Side-chain replacements in a nanobody against a Mesorhizobium Tat pathway signal protein

We start with a nanobody of 123 residues, modelled with its CDR2 and CDR3 loops lying across a largely helical surface. That surface belongs to a Tat pathway signal protein from Mesorhizobium, possibly just one domain of it. Every structure and outcome here comes from computation, and nothing has been measured.

The target sequence: MADSDNNTTLPFVTRRKVLAGTAIAMAATQATSFARSDLEGDDAIDPAVSVWRRWQAAWEETEQLCNQQQRLERVLIETVGFPCTTVKLSDGESVTVHSLGALQELLRVRPANTVARARAETEIVAHQARWDAAGREIGYSTSLLTECEAAERAQALLELLSQVPATSLAGIAAKLDAVLREGEYSLHDGESPWPQIRSALDDIARIREQKVTS

The starting nanobody: QVQLVESGGGLVQAGGSLRLSCAASGRISSIYIMGWFRQAPGKERESVAAISWSSGRKHYADSVKGRFTISRDNSKNTVYLQMNSLKPEDTAVYYCAAGTGGFYAFIRGADYWGQGTQVTVSS

In silico complex, binder last:
């Protein structure tokens, strides 16, 4: 099977401008006031709270590994540069691509002579190999795997959280906290149903605090 | 070995909303990042939004911050782009994309691409 399973490839694309649209990265999701609170007594033995604590730890670990992975990626950019090659097409235009797959798809539609094609293919393969080797050397490749493993643990714990019963208001709040924080990654928190769920979490936390202090 | 199928494009009046969907299939276990690019007539393709498949961290182009929201549903291997407060300048072909490397590699040039869906915002 060819390594390009992408049935839709952009035949005339250059990718030089992608970085211009990059947002300020790292708008990390903030923990709710409930998530920062100490839990004691019956709340601490709630099975939903127990799973939620494990989920929160895995979630936080994933965030830390993502930050590390992005730092290492920046080092590769600065030391090796993004893999690329520039090929002169038969129509006279020169195009820069960033992968062998992109080069092959471009040349399927807009041909270049045999020498230019072979040189570009050799160049992009060699540049990618330098990127991969440097990435292994500084731990970038491992950081991608470790982040993925941590994220898989967090996802499994999130799914488990939906299956265990809550036995306290704290356990219910823990489930809602997880939904809200997962929603920040999946669905924008300013759209339905996130504001309504956040309001419910705030109400539960308030009522719980009243019962504890009463 | 990864297929991306977009849906949800169309014609909308300025100020309106659209939601794009992109379902991934095939050998998706290697995907770390998915997101959206767009290309308007006469312009170069630009990244619009991306979401880290592993961490859920979101990234947006400055031109769409506060108006567009990217999200994911890992159980369906699907990424969504909620586009609100649409402007004529948002008119473009929108491409779903997926990458096997980190965020910066993704925005430089994704490994997999969908066929694109037209979004047209009229005055």
């Amino acid at each position: 099977m060819a390594d390009s399973d992408n049935n839709t490839t952009l035949p005339f694309v250059t990718r030089r401008k992608v970085l211009a649209g990059t947002a300020i990265a790292m708008a990390a999701t903030q923990a709710t006031s409930f998530a920062r609170s100490d839990l004691e007594g019956d709340d601490a033995i709630d099975p939903a709270v127990s799973v939620w604590r494990r989920w929160q730890a895995a979630w936080e670990e994933t965030e830390q590994l993502c930050n590390q992975q992005q730092r290492l990626e920046r080092v590769l950019i600065e030391t090796v540069g993004f893999p690329c090659t520039t090929v002169k097409l038969s129509d006279g235009e020169s195009v820069t691509v960033h992968s062998l797959g992109a080069l092959q798809e471009l040349l399927r539609v807009r041909p270049a002579n045999t020498v230019a094609r072979a040189r570009a293919e050799t160049e992009i393969v060699a540049h990618q190999a330098r990127w991969d080797a440097a990435g292994r050397e500084i731990g970038y490749s491992t950081s991608l795997l470790t982040e993925c493993e941590a994220a898989e643990r967090a996802q499994a714990l999130l799914e488990l959280l939906s299956q265990v019963p809550a036995t306290s208001l704290a356990g219910i709040a823990a489930k809602l906290d997880a939904v809200l924080r997962e929603g920040e990654y999946s669905l924008h928190d300013g759209e339905s149903p996130w504001p309504q769920i956040r309001s419910a979490l705030d109400d539960i936390a308030r009522i719980r605090e009243q019962k504890v202090t009463s | 070995q990864v297929q991306l199928v977009e849906s949800g494009g169309g014609l909308v009046q300025a100020g309106g909303s659209l939601r794009l969907s992109c379902a991934a299939s095939g050998r998706i276990s290697s995907i770390y990042i998915m997101g959206w690019f767009r290309q308007a007539p006469g312009k170069e393709r630009e990244s619009v939004a991306a979401i880290s498949w592993s961490s859920g961290r979101k990234h947006y182009a400055d031109s769409v911050k506060g108006r567009f929201t990217i999200s994911r549903d890992n159980s369906k291997n699907t990424v969504y782009l909620q586009m609100n407060s649409l402007k004529p300048e948002d008119t473009a072909v929108y491409y779903c994309a997926a990458g096997t490397g980190g965020f910066y590699a993704f925005i430089r040039g994704a490994d997999y691409w969908g066929q694109g869906t037209q979004v047209t915002v009229s005055s």

Residues are numbered sequentially along each chain, without an antibody numbering scheme. In the nanobody's CDR3, the backbones of F103, Y104 and A105 hydrogen-bond to target E73, while I107 rests against target L19. In CDR2, R57 forms a salt bridge with target E63, and K58 lies against target Y185. CDR1 and the framework add further contacts. This design is our first reference, meaning the best design so far, from which each variant is made and against which it is judged.

The first variant, S54K, is predicted to bind better. The serine in CDR2 hydrogen-bonds to target E147, whereas the lysine, with the nanobody shifted, lies against target C148 and forms a salt bridge with E152. A long, positively charged side chain plausibly suits this acidic stretch of helix. S54K becomes the reference.

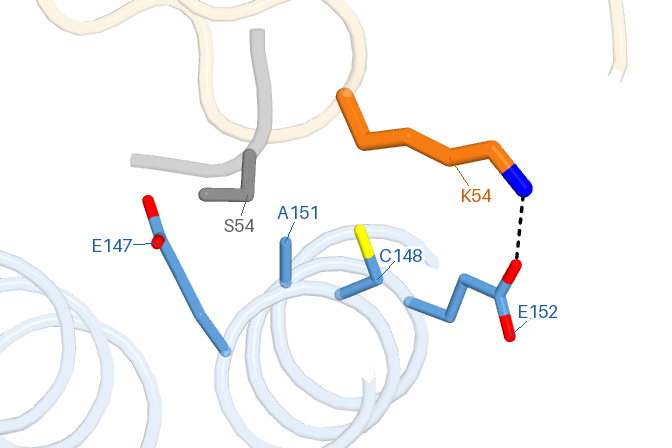
S54K beside target E147, C148 and E152, with the old side chain gray, the new one orange and target residues blue. Throughout, dashed lines are the polar contacts of just the one model drawn; only those that persist from model to model count as bonds in the text.

Moving to CDR3, Y104L is expected to be a weaker binder. In the reference, the tyrosine lies along target Q70, E73, R74 and I77 and hydrogen-bonds to R74. Leucine keeps the backbone bond to E73 and reaches F82, but gives up the Q70 contact and the R74 bond. The nanobody also moves, and its R57 leaves target M26. Leucine may be too small to cover this helix face.

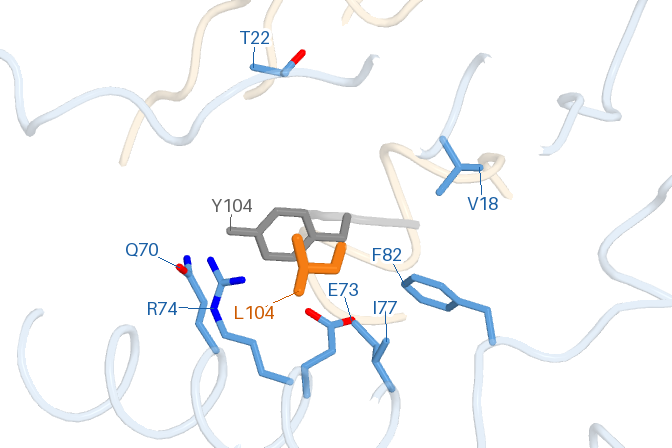
Y104L among target Q70, E73, R74, I77 and F82.

Y104A is strongly disfavored by the calculation. A methyl group replaces the ring that spans target Q70 to I77, and the nanobody can no longer be placed reliably. We have no new contacts to read, but the ring seems to help anchor the loop.

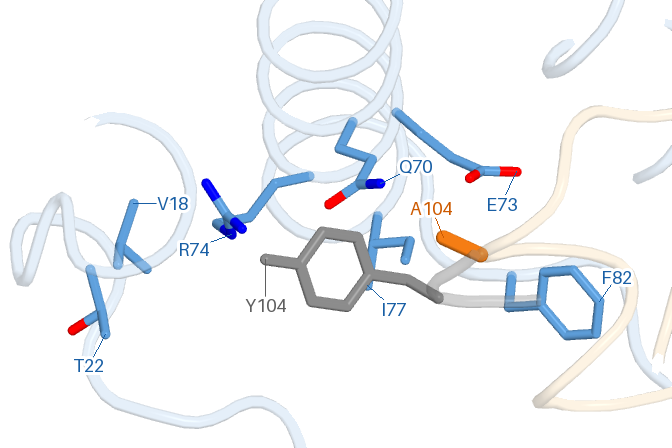
Y104A with target Q70, E73, R74 and I77.

Back in CDR2, K54D is predicted to bind more weakly. Aspartate still touches target C148, but the salt bridge to E152 disappears and the nanobody shifts. New contacts elsewhere, including framework contacts with target L10 and K17, evidently do not compensate. The likely problem is a negative charge placed near the target's glutamates.

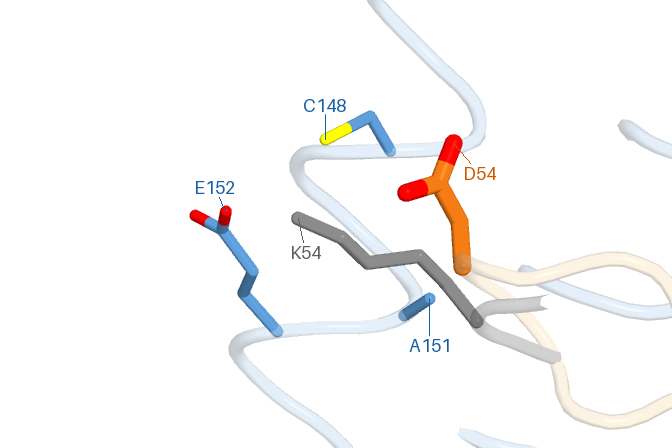
K54D facing target C148, A151 and E152.

Y104G is predicted to destabilize the complex greatly, and no dependable binding arrangement emerges. Glycine removes the whole side chain that rests on target Q70, E73, R74 and I77. It may also loosen the backbone that bonds to E73, although the alanine result suggests that losing the ring is damaging enough.

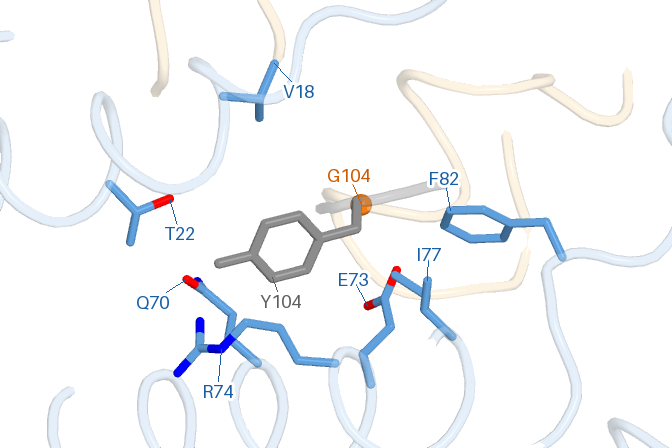
Y104G alongside target E73, R74 and I77.

K58L is predicted to bind worse. The lysine lies against target Y185 and hydrogen-bonds to its backbone, while its own backbone pairs with that of target A27. Leucine makes no lasting contact, and the nanobody repositions, with its A105 reaching target F82 and its R108 leaving target H98. Losing this CDR2 attachment may account for the decline.

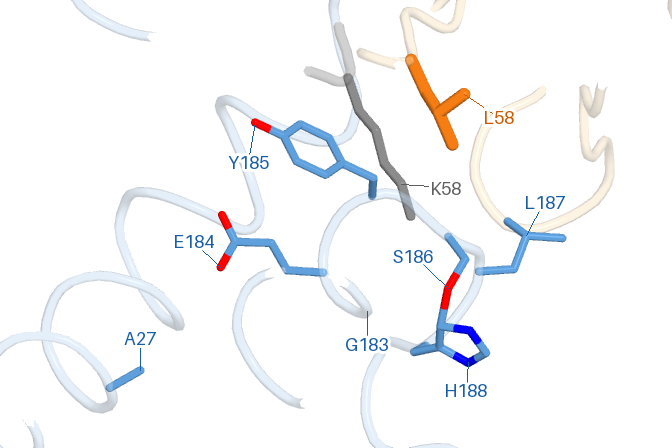
K58L near target A27, E184, Y185 and S186.

The double replacement K58G/A105P is expected to be a much weaker binder, and its placement is uncertain. Glycine removes the side chain that meets target Y185. Proline constrains CDR3 and lacks the amide hydrogen that A105 probably donates to target E73. Either change could do harm, and this variant cannot separate them.

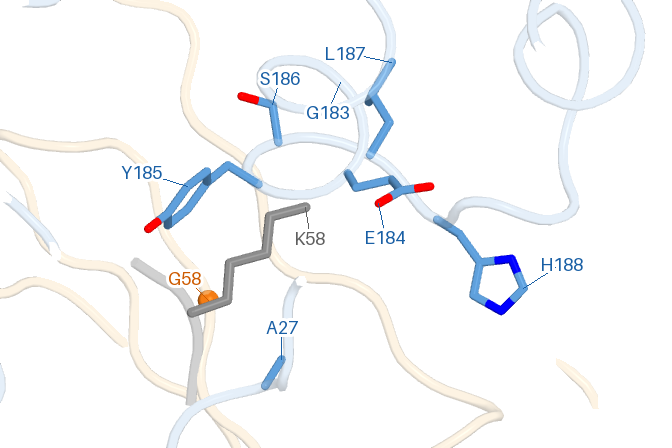
K58G near target A27 and Y185, with the variant laid onto the earlier design's pose.

G56S is predicted to bind far worse. This CDR2 glycine only grazes target Y185, yet with serine the calculation finds no convincing complex. The contacts do not explain so large an effect. Perhaps the loop needs a backbone shape that glycine adopts easily, or has no room for a side chain.

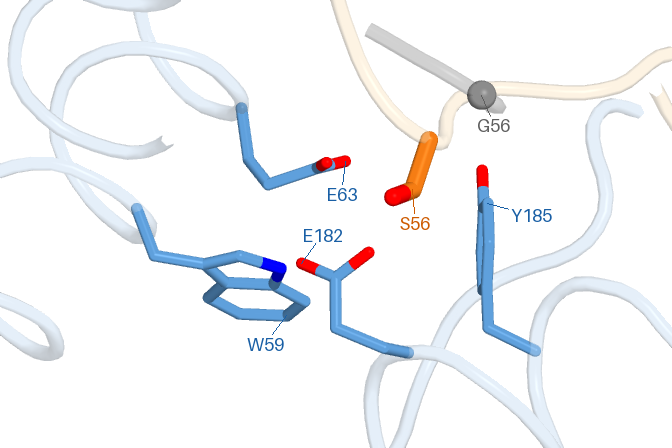
G56S with target W59, E63, E182 and Y185.

Y104W/I107V is predicted to bind more tightly. Tryptophan keeps the tyrosine's packing partners and the backbone bond to target E73, and extends to target L19 and T22. It hydrogen-bonds to the backbone of Q70, where tyrosine bonded to R74. Valine retains isoleucine's contact with target I24 and adds V18 and T22. Meanwhile, the nanobody's R57 trades its bond to target N67 for contacts with target W59. Broader packing across the helices is a reasonable explanation, though we cannot credit either replacement alone. Both join K54 in the reference.

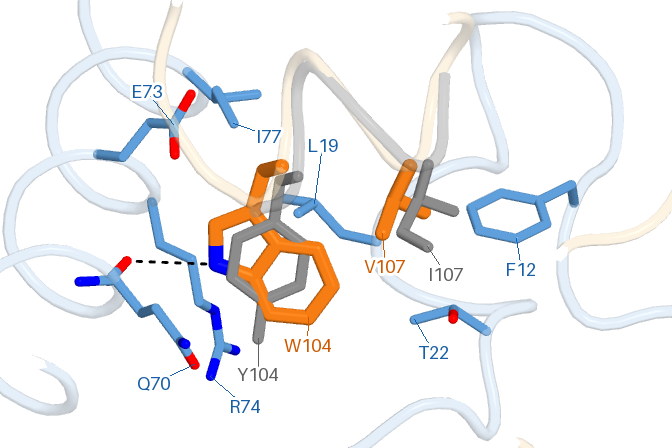
Y104W/I107V among target L19, T22, Q70, E73, R74 and I77.

From this new reference, W104L is predicted to bind much more weakly. Leucine touches target V18, E73, R74 and I77, but loses L19, T22 and Q70. As the nanobody shifts, its K58 loses the backbone pairing with target A27, and its H59 leaves target I24 and M26. The large ring therefore seems to help position CDR2 as well as its own loop.

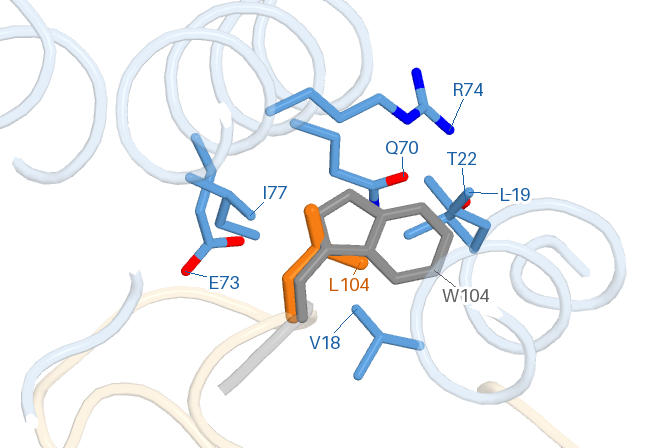
W104L with target V18, L19, T22, Q70 and I77.

Next door, A105R is disfavored by the calculation. Arginine preserves the backbone bond to target E73 and adds packing against target F82 and P83. However, the nanobody moves, and although its R57 regains target N67, it loses target W59, and framework N84 loses a bond to target E191. The local gain may come at the expense of the overall fit.

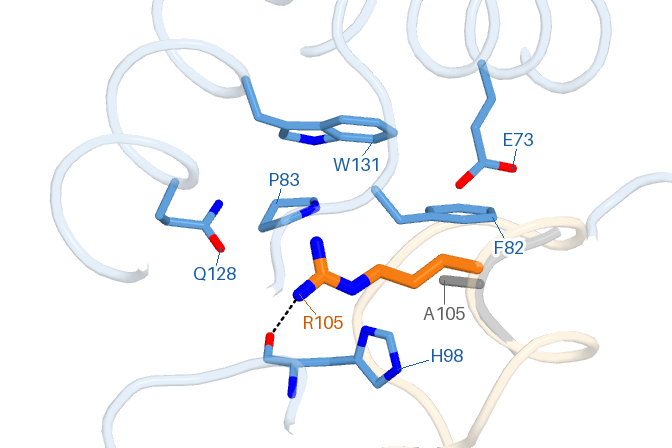
A105R beside target E73, F82 and P83.

K58S is predicted to bind about as well as the reference. In this background, the lysine's steady contact is its backbone pairing with target A27, and serine preserves it. The long, charged side chain thus looks dispensable here, and the earlier trouble with leucine may reflect the loss of that pairing. The reference keeps K58.

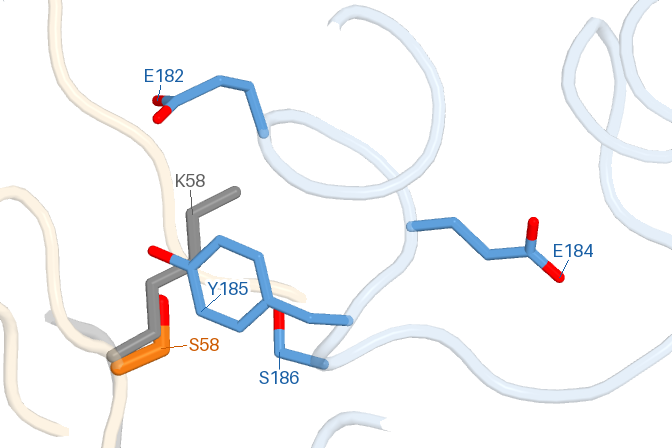
K58S near target E182, E184, Y185 and S186.

G102Y is predicted to destabilize the complex severely. The CDR3 glycine makes only glancing contact with target Q69, E73 and Y140, and the tyrosine variant has no well-defined position on the target. A bulky ring probably cannot fit there, or the loop may depend on glycine's flexibility.

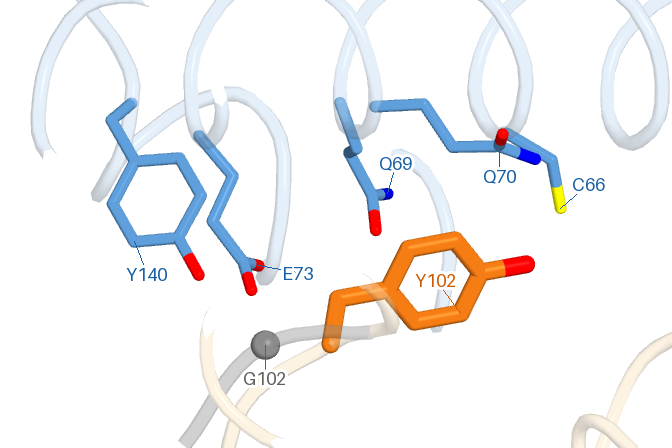
G102Y among target Q69, E73 and Y140.

W104G is expected to be a far weaker binder. It removes the indole that bridges target L19 and T22 on one side and Q70 to I77 on the other, and the resulting complex is too uncertain to interpret. This agrees with the idea that position 104 needs a broad aromatic surface.

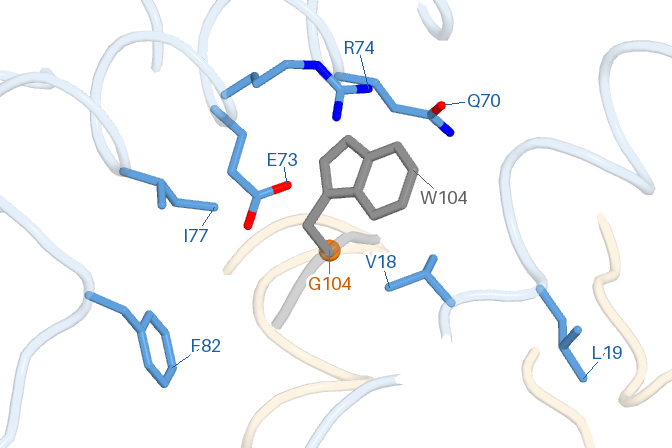
W104G with target L19, Q70, E73, R74 and I77.

The calculation strongly disfavors V107Y. Valine nestles against target V18, T22 and I24, while tyrosine leaves the nanobody without a trustworthy placement. Since both isoleucine and valine are accommodated, this patch appears to suit a compact, branched aliphatic group, and a long ring may overfill it.

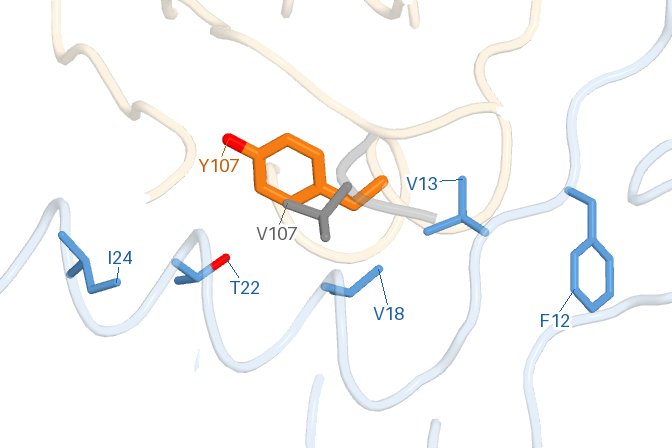
V107Y beside target V18, T22 and I24.

In CDR2, S52R is predicted to stabilize the complex. Serine scarcely reaches target C66 and E147. Arginine lies against target C66 and Q70, hydrogen-bonds to Q69, Q70 and the backbone of C66, and forms a salt bridge with E147. The nanobody's R57 also gains a salt bridge with target E63, while its H59 loses a bond to target Q70. Arginine apparently fills a polar gap between helices, bringing hydrogen-bond donors and a complementary charge. We carry it forward.

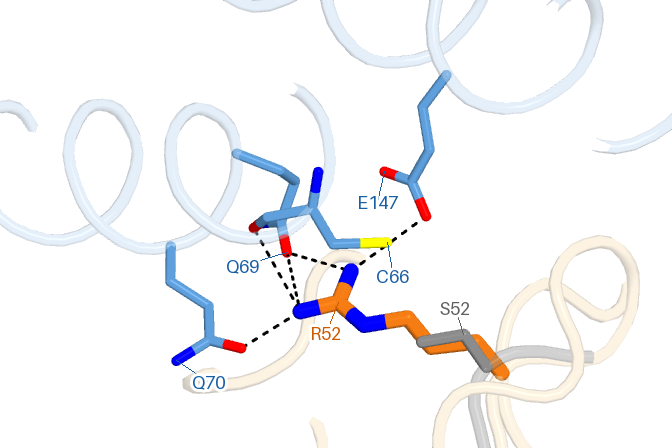
S52R among target C66, Q69, Q70 and E147.

The best design overall is therefore S52R/S54K/Y104W/I107V. It is predicted to bind far better than the starting nanobody, and its interface is modelled with confidence.

Its sequence: QVQLVESGGGLVQAGGSLRLSCAASGRISSIYIMGWFRQAPGKERESVAAIRWKSGRKHYADSVKGRFTISRDNSKNTVYLQMNSLKPEDTAVYYCAAGTGGFWAFVRGADYWGQGTQVTVSS

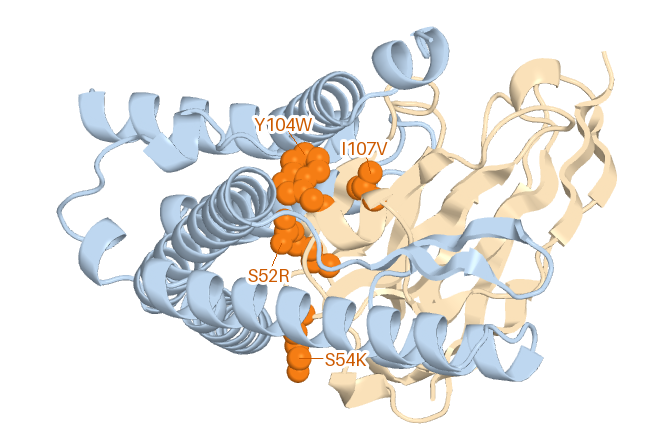
The whole final complex, with the target pale blue, the nanobody pale orange and side chains that differ from the start as orange spheres.

So what does this target want from a binder? In CDR3, the predictions favor a large aromatic residue at 104, seated between the target's V18 and L19 and the helix carrying Q70 to I77. Tryptophan there does best together with valine at 107, which touches target V18. The backbone from 103 to 105 hydrogen-bonds to target E73, while R108 lies against target F82 and H98.

In CDR2, the predictions favor long, positively charged side chains that reach the target's glutamates: R52 pairs with E147, K54 with E152, and the original R57 with E63. Position 58 is less demanding, accepting serine as well as lysine.

The changes to avoid, by these calculations, are a smaller, nonaromatic residue at 104, an acid at 54, leucine at 58, arginine at 105 and tyrosine at 107, as well as glycine at 58 combined with proline at 105. The glycines at 56 and 102 are also best kept, because although they hardly contact the target, the replacement tried at each is predicted to weaken binding greatly.